The target is a SnoaL-like domain-containing protein from Sphingomonas.

Target sequence: MGLSSVDPVTKLELHEVLSRYCWALDHHDAGEWEQLFTVDARFAKCGMDTIEGRAGIMRVPDDIQARGHGNWRHHFTNIIVDRAASGREMKVRAFLTIRDCLTGDPVASADCVILMRRTDHWRIASFEGVSVCKGAGLPRASVGEAEVRVH

Starting minibinder sequence: NNLTFDESVKEALKKYNIPMTKKETDELIKLIKKGDKLGILEFLFKWIKKERKEHGPDAAQNADAFATSLEKIMKRFR

Folding the sequences together gives this model.
Amino acid sequence: MGLSSVDPVTKLELHEVLSRYCWALDHHDAGEWEQLFTVDARFAKCGMDTIEGRAGIMRVPDDIQARGHGNWRHHFTNIIVDRAASGREMKVRAFLTIRDCLTGDPVASADCVILMRRTDHWRIASFEGVSVCKGAGLPRASVGEAEVRVH
Amino acid sequence: NNLTFDESVKEALKKYNIPMTKKETDELIKLIKKGDKLGILEFLFKWIKKERKEHGPDAAQNADAFATSLEKIMKRFR
């Protein structure tokens, strides 16, 4: 896959959306979070049911606050911007990492494919995050069920 | 502002070129008067899907800006 032909200003604007995603989520800014998504957006995380529509997506900051208590930090890195096949959306790939900054523990790592659409401003139309599974490439399929480090 | 609540909603429909039927408009106004924000978003989501099914993927492009204007209308009258 060759280098993207998307202009630099558009790339910066899409990067801003990802930055606002992280800030809104980690600071429980529901108003900013709501504006990052189209009304018909989909939101899918590894192996979980897809959330369809902004109304359902608006619950995500509450869930993150309940689990992380304000101590989680989301980071997007390794960001690649392409024009989506439709031509009206931009396709953004990124790594997502989440760390608990109180405990120092990793919370999650995911590979993300994000479709963004410009309406009155750039908004996420589709978010799909696939966790980088611990068991990827491991030889024993039964290990991943209960064999997390407990010590 | 001199506009009634119903006039404000109708003005927003025109501003954002939202081709809702009279029945759809009346249902939307009911939700807005109740302050049912999640219901408004679910209504708009279903409306967008119907529009795109009937008129192609480019339909309803202004729905997001329209949703924002409805929130402002709710604040002004509540």

Every structure and effect described here is a computed prediction, and none rests on a binding measurement.

The first candidate, F45→L + D58→N, left predicted binding essentially unchanged from the starting design, which remained the reference. Leucine at position 45, in the binder's third helix, lay against target D40, E52 and G53 as phenylalanine had. The loop replacement gave up a salt bridge to target R88, while binder K49 gained one to target E52, so a loss and a gain may have cancelled.

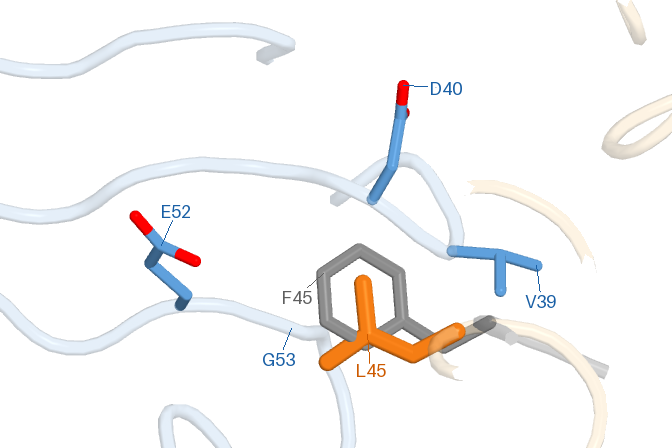
F45→L beside target V39, D40, E52 and G53, with the old side chain gray, the new one orange and target residues blue. Throughout, dashed lines are the polar contacts of just the one model drawn; the text follows the consensus of the predictions, so the two can differ.

With F45→G + D58→S, predicted binding was greatly reduced, and no reliable bound arrangement emerged. Glycine leaves no side chain to cover target D40, E52 and G53, and it tends to destabilize helices. Since the bridge to target R88 had already been lost once without net harm, position 45 was the likelier cause.

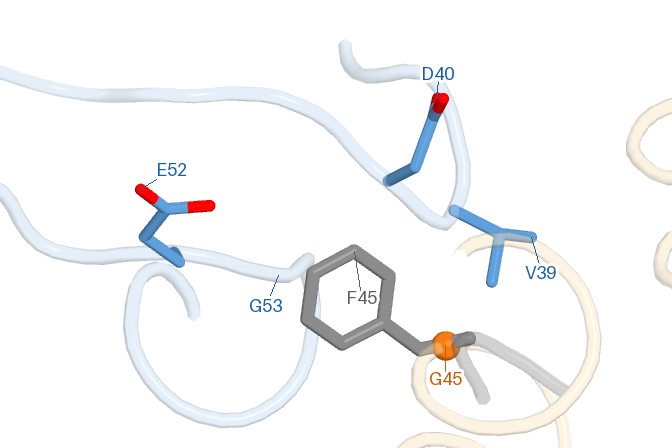
F45→G with target V39, D40, E52 and G53.

F45→Y + D58→E underperformed in silico. Glutamate preserved the salt bridge to target R88 and also rested against that residue. Tyrosine still met target D40 and G53 but lost E52, which suggests that the added hydroxyl was awkward to accommodate.

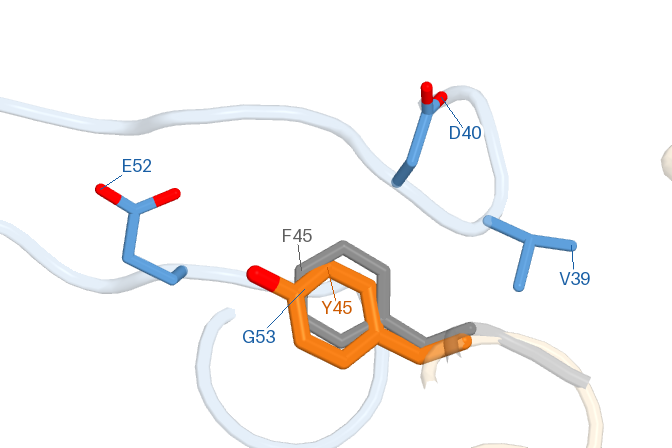
F45→Y with target V39, D40, E52 and G53.

The predicted effect of E42→N + Q61→M was positive, and this candidate became the reference. In the third helix, asparagine only grazed target A55, against which glutamate had packed. In the binder's loop, methionine was as marginal to target R88 and T119 as glutamine had been. These contacts did not explain the gain, and neither replacement could be credited alone.

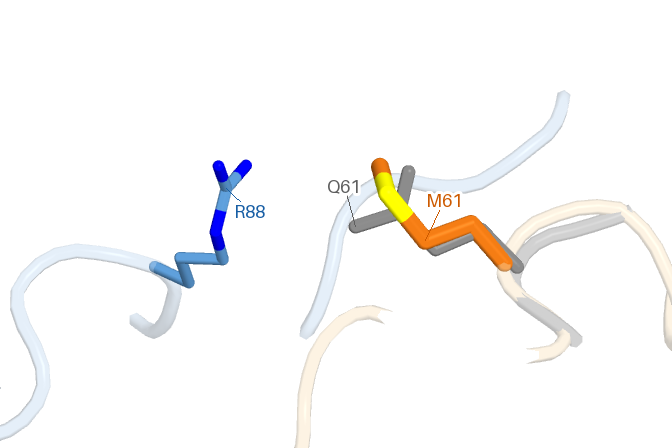
Q61→M near target R88.

For D58→N + A65→H, predicted binding was reduced. Asparagine surrendered both the packing and the salt bridge with target R88. In the fourth helix, histidine met target T119, whereas alanine had sat against D120. Binder K37 also left target M58, and binder T68 lost its hydrogen bond to target Q35, as though the larger side chain had shifted the binder.

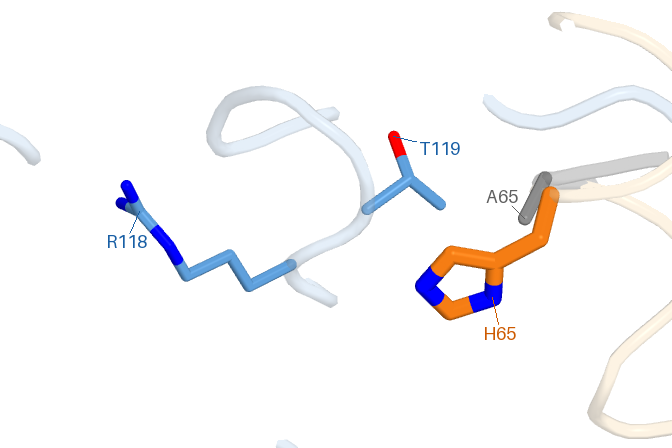
A65→H near target R118 and T119, with the old binder laid onto the new pose.

F45→E + D58→L had a strongly negative predicted effect. No dependable complex was obtained, so any explanation is an inference. Glutamate would place a negative charge between the acidic target residues D40 and E52, and leucine could not pair with the charge of target R88.

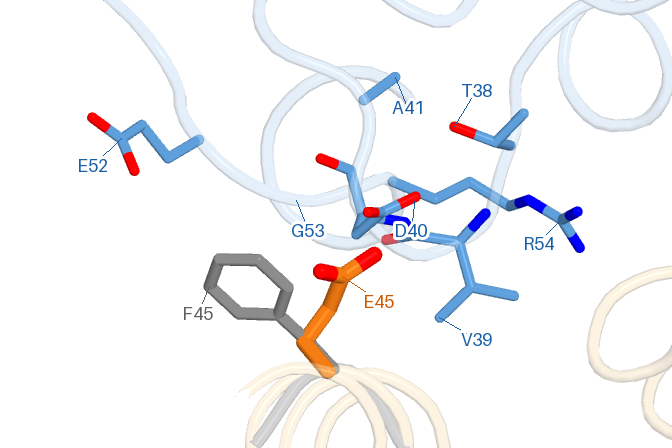
F45→E among target residues including D40, E52 and G53, with the variant laid onto the earlier design's pose.

The candidate I48→Q + A65→S underperformed badly in silico, leaving the binder's placement uncertain. Binder I48, in the third helix, had packed against target V39 and D40, and A65 against target D120. Both replacements put polar groups at nonpolar contact points, and glutamine in particular would be a poor partner for valine.

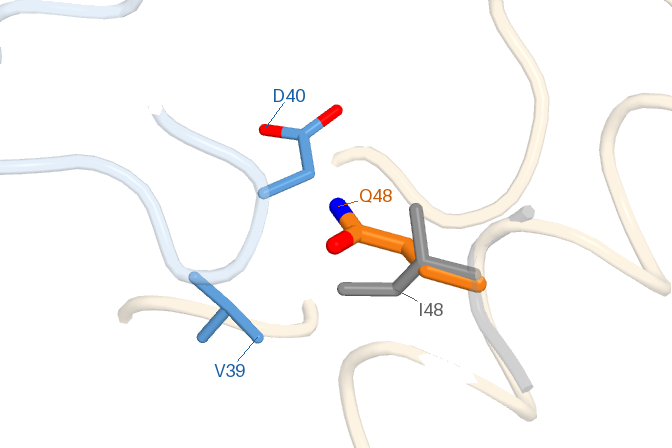
I48→Q with target V39 and D40.

Under F45→L + K49→L, predicted binding was sharply reduced. L45 reached target D40 and G53 but not E52, and position 49 had no steady partner before or after. Packing was also lost between binder K37 and target M58, binder D64 and target R123, and binder A65 and target D120. In the first candidate, L45 had been accompanied by a bridge from K49 to target E52, so leucine at 45 may depend on that lysine.

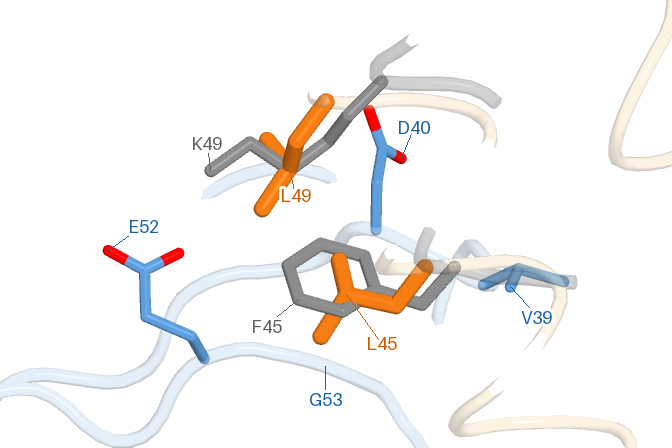
F45→L + K49→L with target V39, D40, E52 and G53.

A65→S + E71→L, both in the fourth helix, had a negative predicted effect. Serine kept the contact with target D120. Leucine removed a like-charge encounter with target E34 but scarcely reached that residue, and binder T68 lost its hydrogen bond to target Q35. Any relief of repulsion was apparently too small to offset the costs.

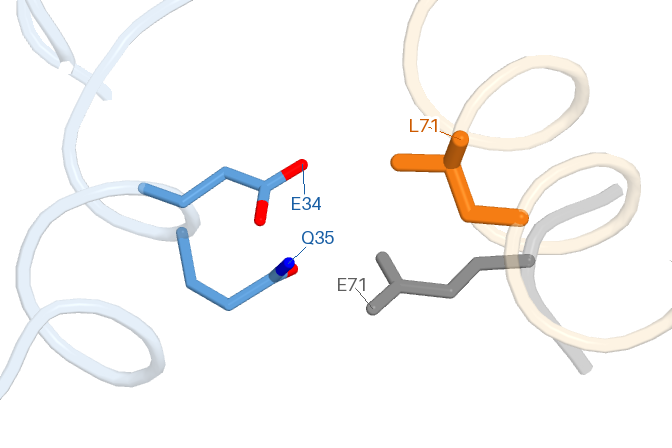
E71→L near target E34 and Q35.

F45→L + A65→P outperformed the reference in silico and took its place. Leucine retained target D40, E52 and G53, proline retained target D120, and the salt bridge from binder K49 to target E52 appeared again. Near the beginning of a helix, proline can stiffen the backbone at little cost. That and the bridge may both have helped, although their shares were not separated.

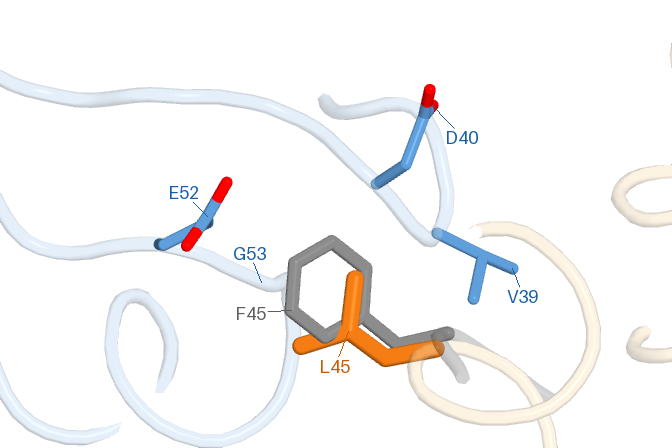
F45→L with target V39, D40, E52 and G53.

The predicted effect of K37→E + L45→V was strongly negative, with no credible docking. Binder K37, in the third helix, had formed a salt bridge with target E34 and leaned on M58; reversing its charge would turn attraction into repulsion. Valine, shorter than leucine and less suited to a helix, may also have failed to span target D40, E52 and G53.

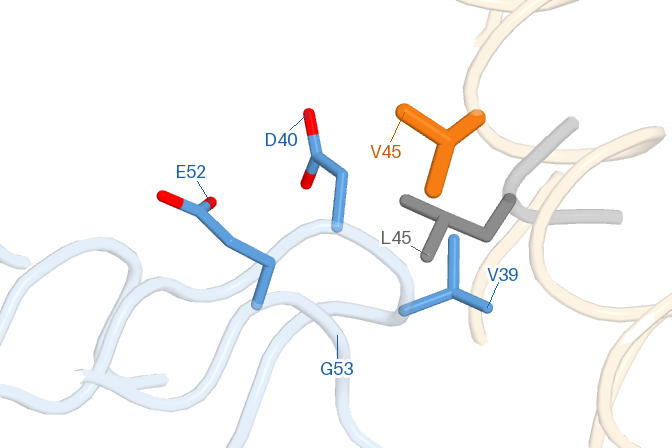
L45→V with target V39, D40, E52 and G53.

With K30→A + L38→I, predicted binding was about the same, and neither replacement was kept. Position 30, in the second helix, had no lasting target contact in either form. Isoleucine in the third helix held on to target A55 but lost M58, suggesting some tolerance in the shape of this nonpolar side chain.

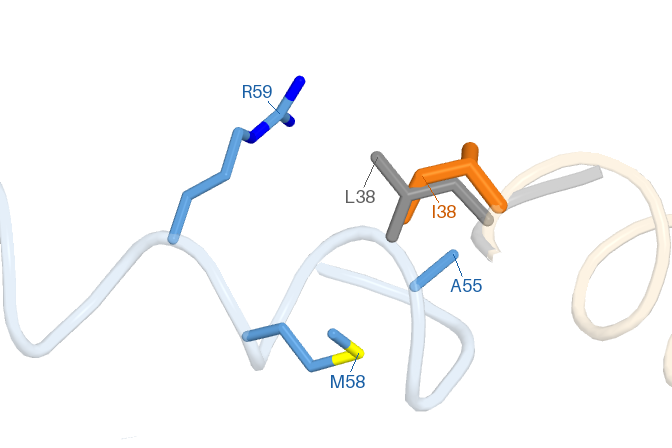
L38→I near target A55, M58 and R59.

L44→V + I48→F underperformed by a wide margin in silico and gave no trustworthy complex. Binder L44 had only brushed target V39, whereas I48 had fitted against V39 and D40. A rigid aromatic ring may have been too bulky there, and valine at 44 may have weakened the third helix.

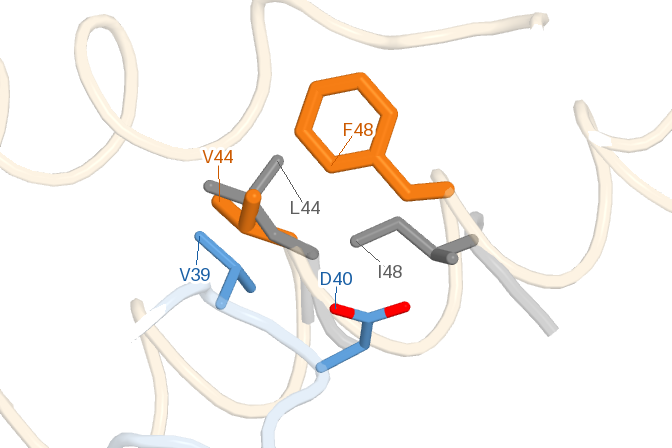
L44→V + I48→F with target V39 and D40.

Predicted binding was much reduced by K37→H + N42→V, and the binder found no convincing position. Histidine is shorter than lysine and mostly neutral, so it would be unlikely to sustain the bridge to target E34. N42 had hardly met target A55, but a cost from valine could not be excluded.

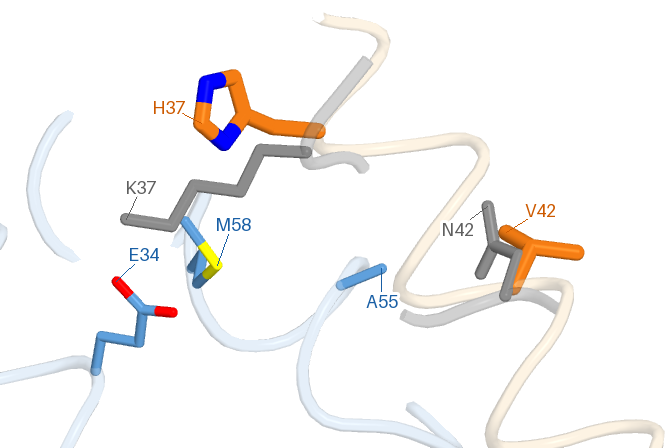
K37→H + N42→V near target E34, A55 and M58, with the variant laid onto the earlier design's pose.

For D58→E + D64→V, the predicted effect was severely negative, and the binding mode could not be assigned. Binder D58 by then made only glancing contact with target R88. D64, in the fourth helix, had packed against target T38, T119 and R123, hydrogen-bonded to the V39 backbone and formed a salt bridge with R54. Valine can make neither polar interaction, which made it the more probable cause.

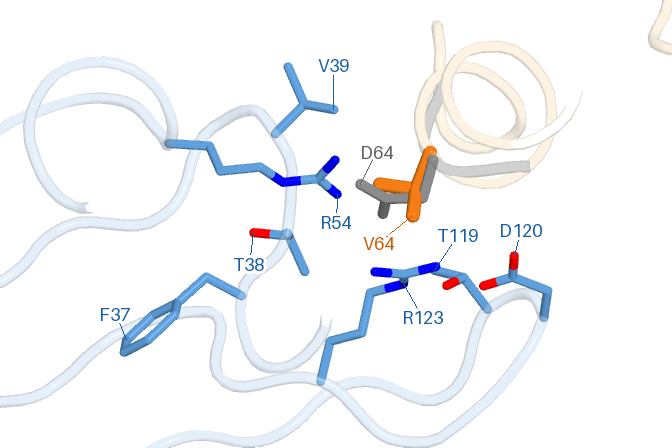
D64→V among target residues including T38, V39, R54, T119 and R123, with the variant laid onto the earlier design's pose.

With A63→V + A67→Y, predicted binding was improved, and both replacements were kept. The two alanines in the fourth helix had fallen just short of target V39; valine and tyrosine both packed against it, as did binder L41. Binder T68 gained a hydrogen bond to target D120, while P65 lost contact with that residue. Fuller burial of the hydrophobic V39 plausibly accounted for the gain.

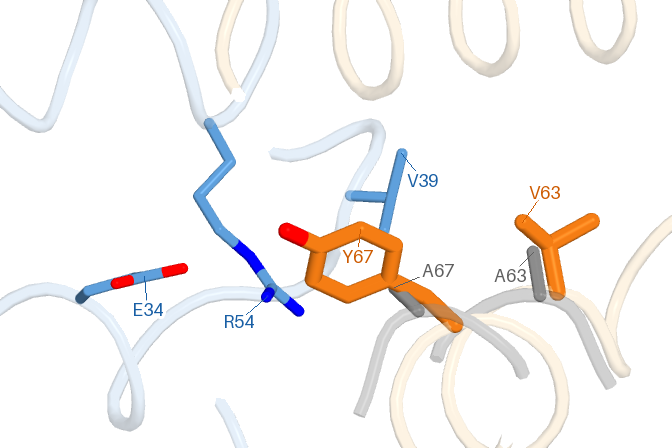
A63→V + A67→Y with target E34, V39 and R54.

This candidate was the best overall. Carrying E42→N, F45→L, Q61→M, A63→V, A65→P and A67→Y, it far outperformed the starting design in silico, and its interface was predicted with confidence.

Final minibinder sequence: NNLTFDESVKEALKKYNIPMTKKETDELIKLIKKGDKLGILNFLLKWIKKERKEHGPDAAMNVDPFYTSLEKIMKRFR

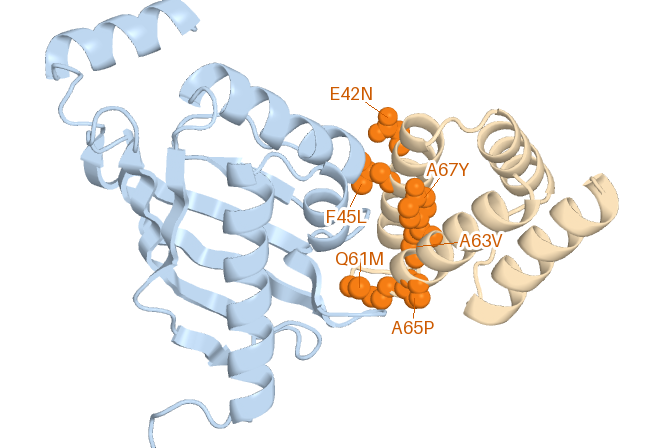
The final complex, with the target pale blue, the binder pale orange and side chains that differ from the start as orange spheres.

The predictions favored a binder that enclosed target V39 in hydrophobic side chains, here L41, I48, V63 and Y67. They also favored leucine or phenylalanine at binder position 45 over target D40, E52 and G53, and an aliphatic residue at 38 against target A55. Around this core, binder K37, K49 and R52 supplied positive charges for target E34, E52 and D40, respectively, while binder D64 engaged target R54 and the V39 backbone. At the edge, the favored design had M61 against target R88 and R117, proline at 65, and T68 hydrogen-bonded to target D120.

Because replacements came in pairs, the features to avoid remain inferences. The predictions disfavored candidates with glycine, valine, glutamate or tyrosine at binder position 45, glutamine or phenylalanine at 48, or histidine or serine at 65, and those that removed the charge of K37, K49 or D64.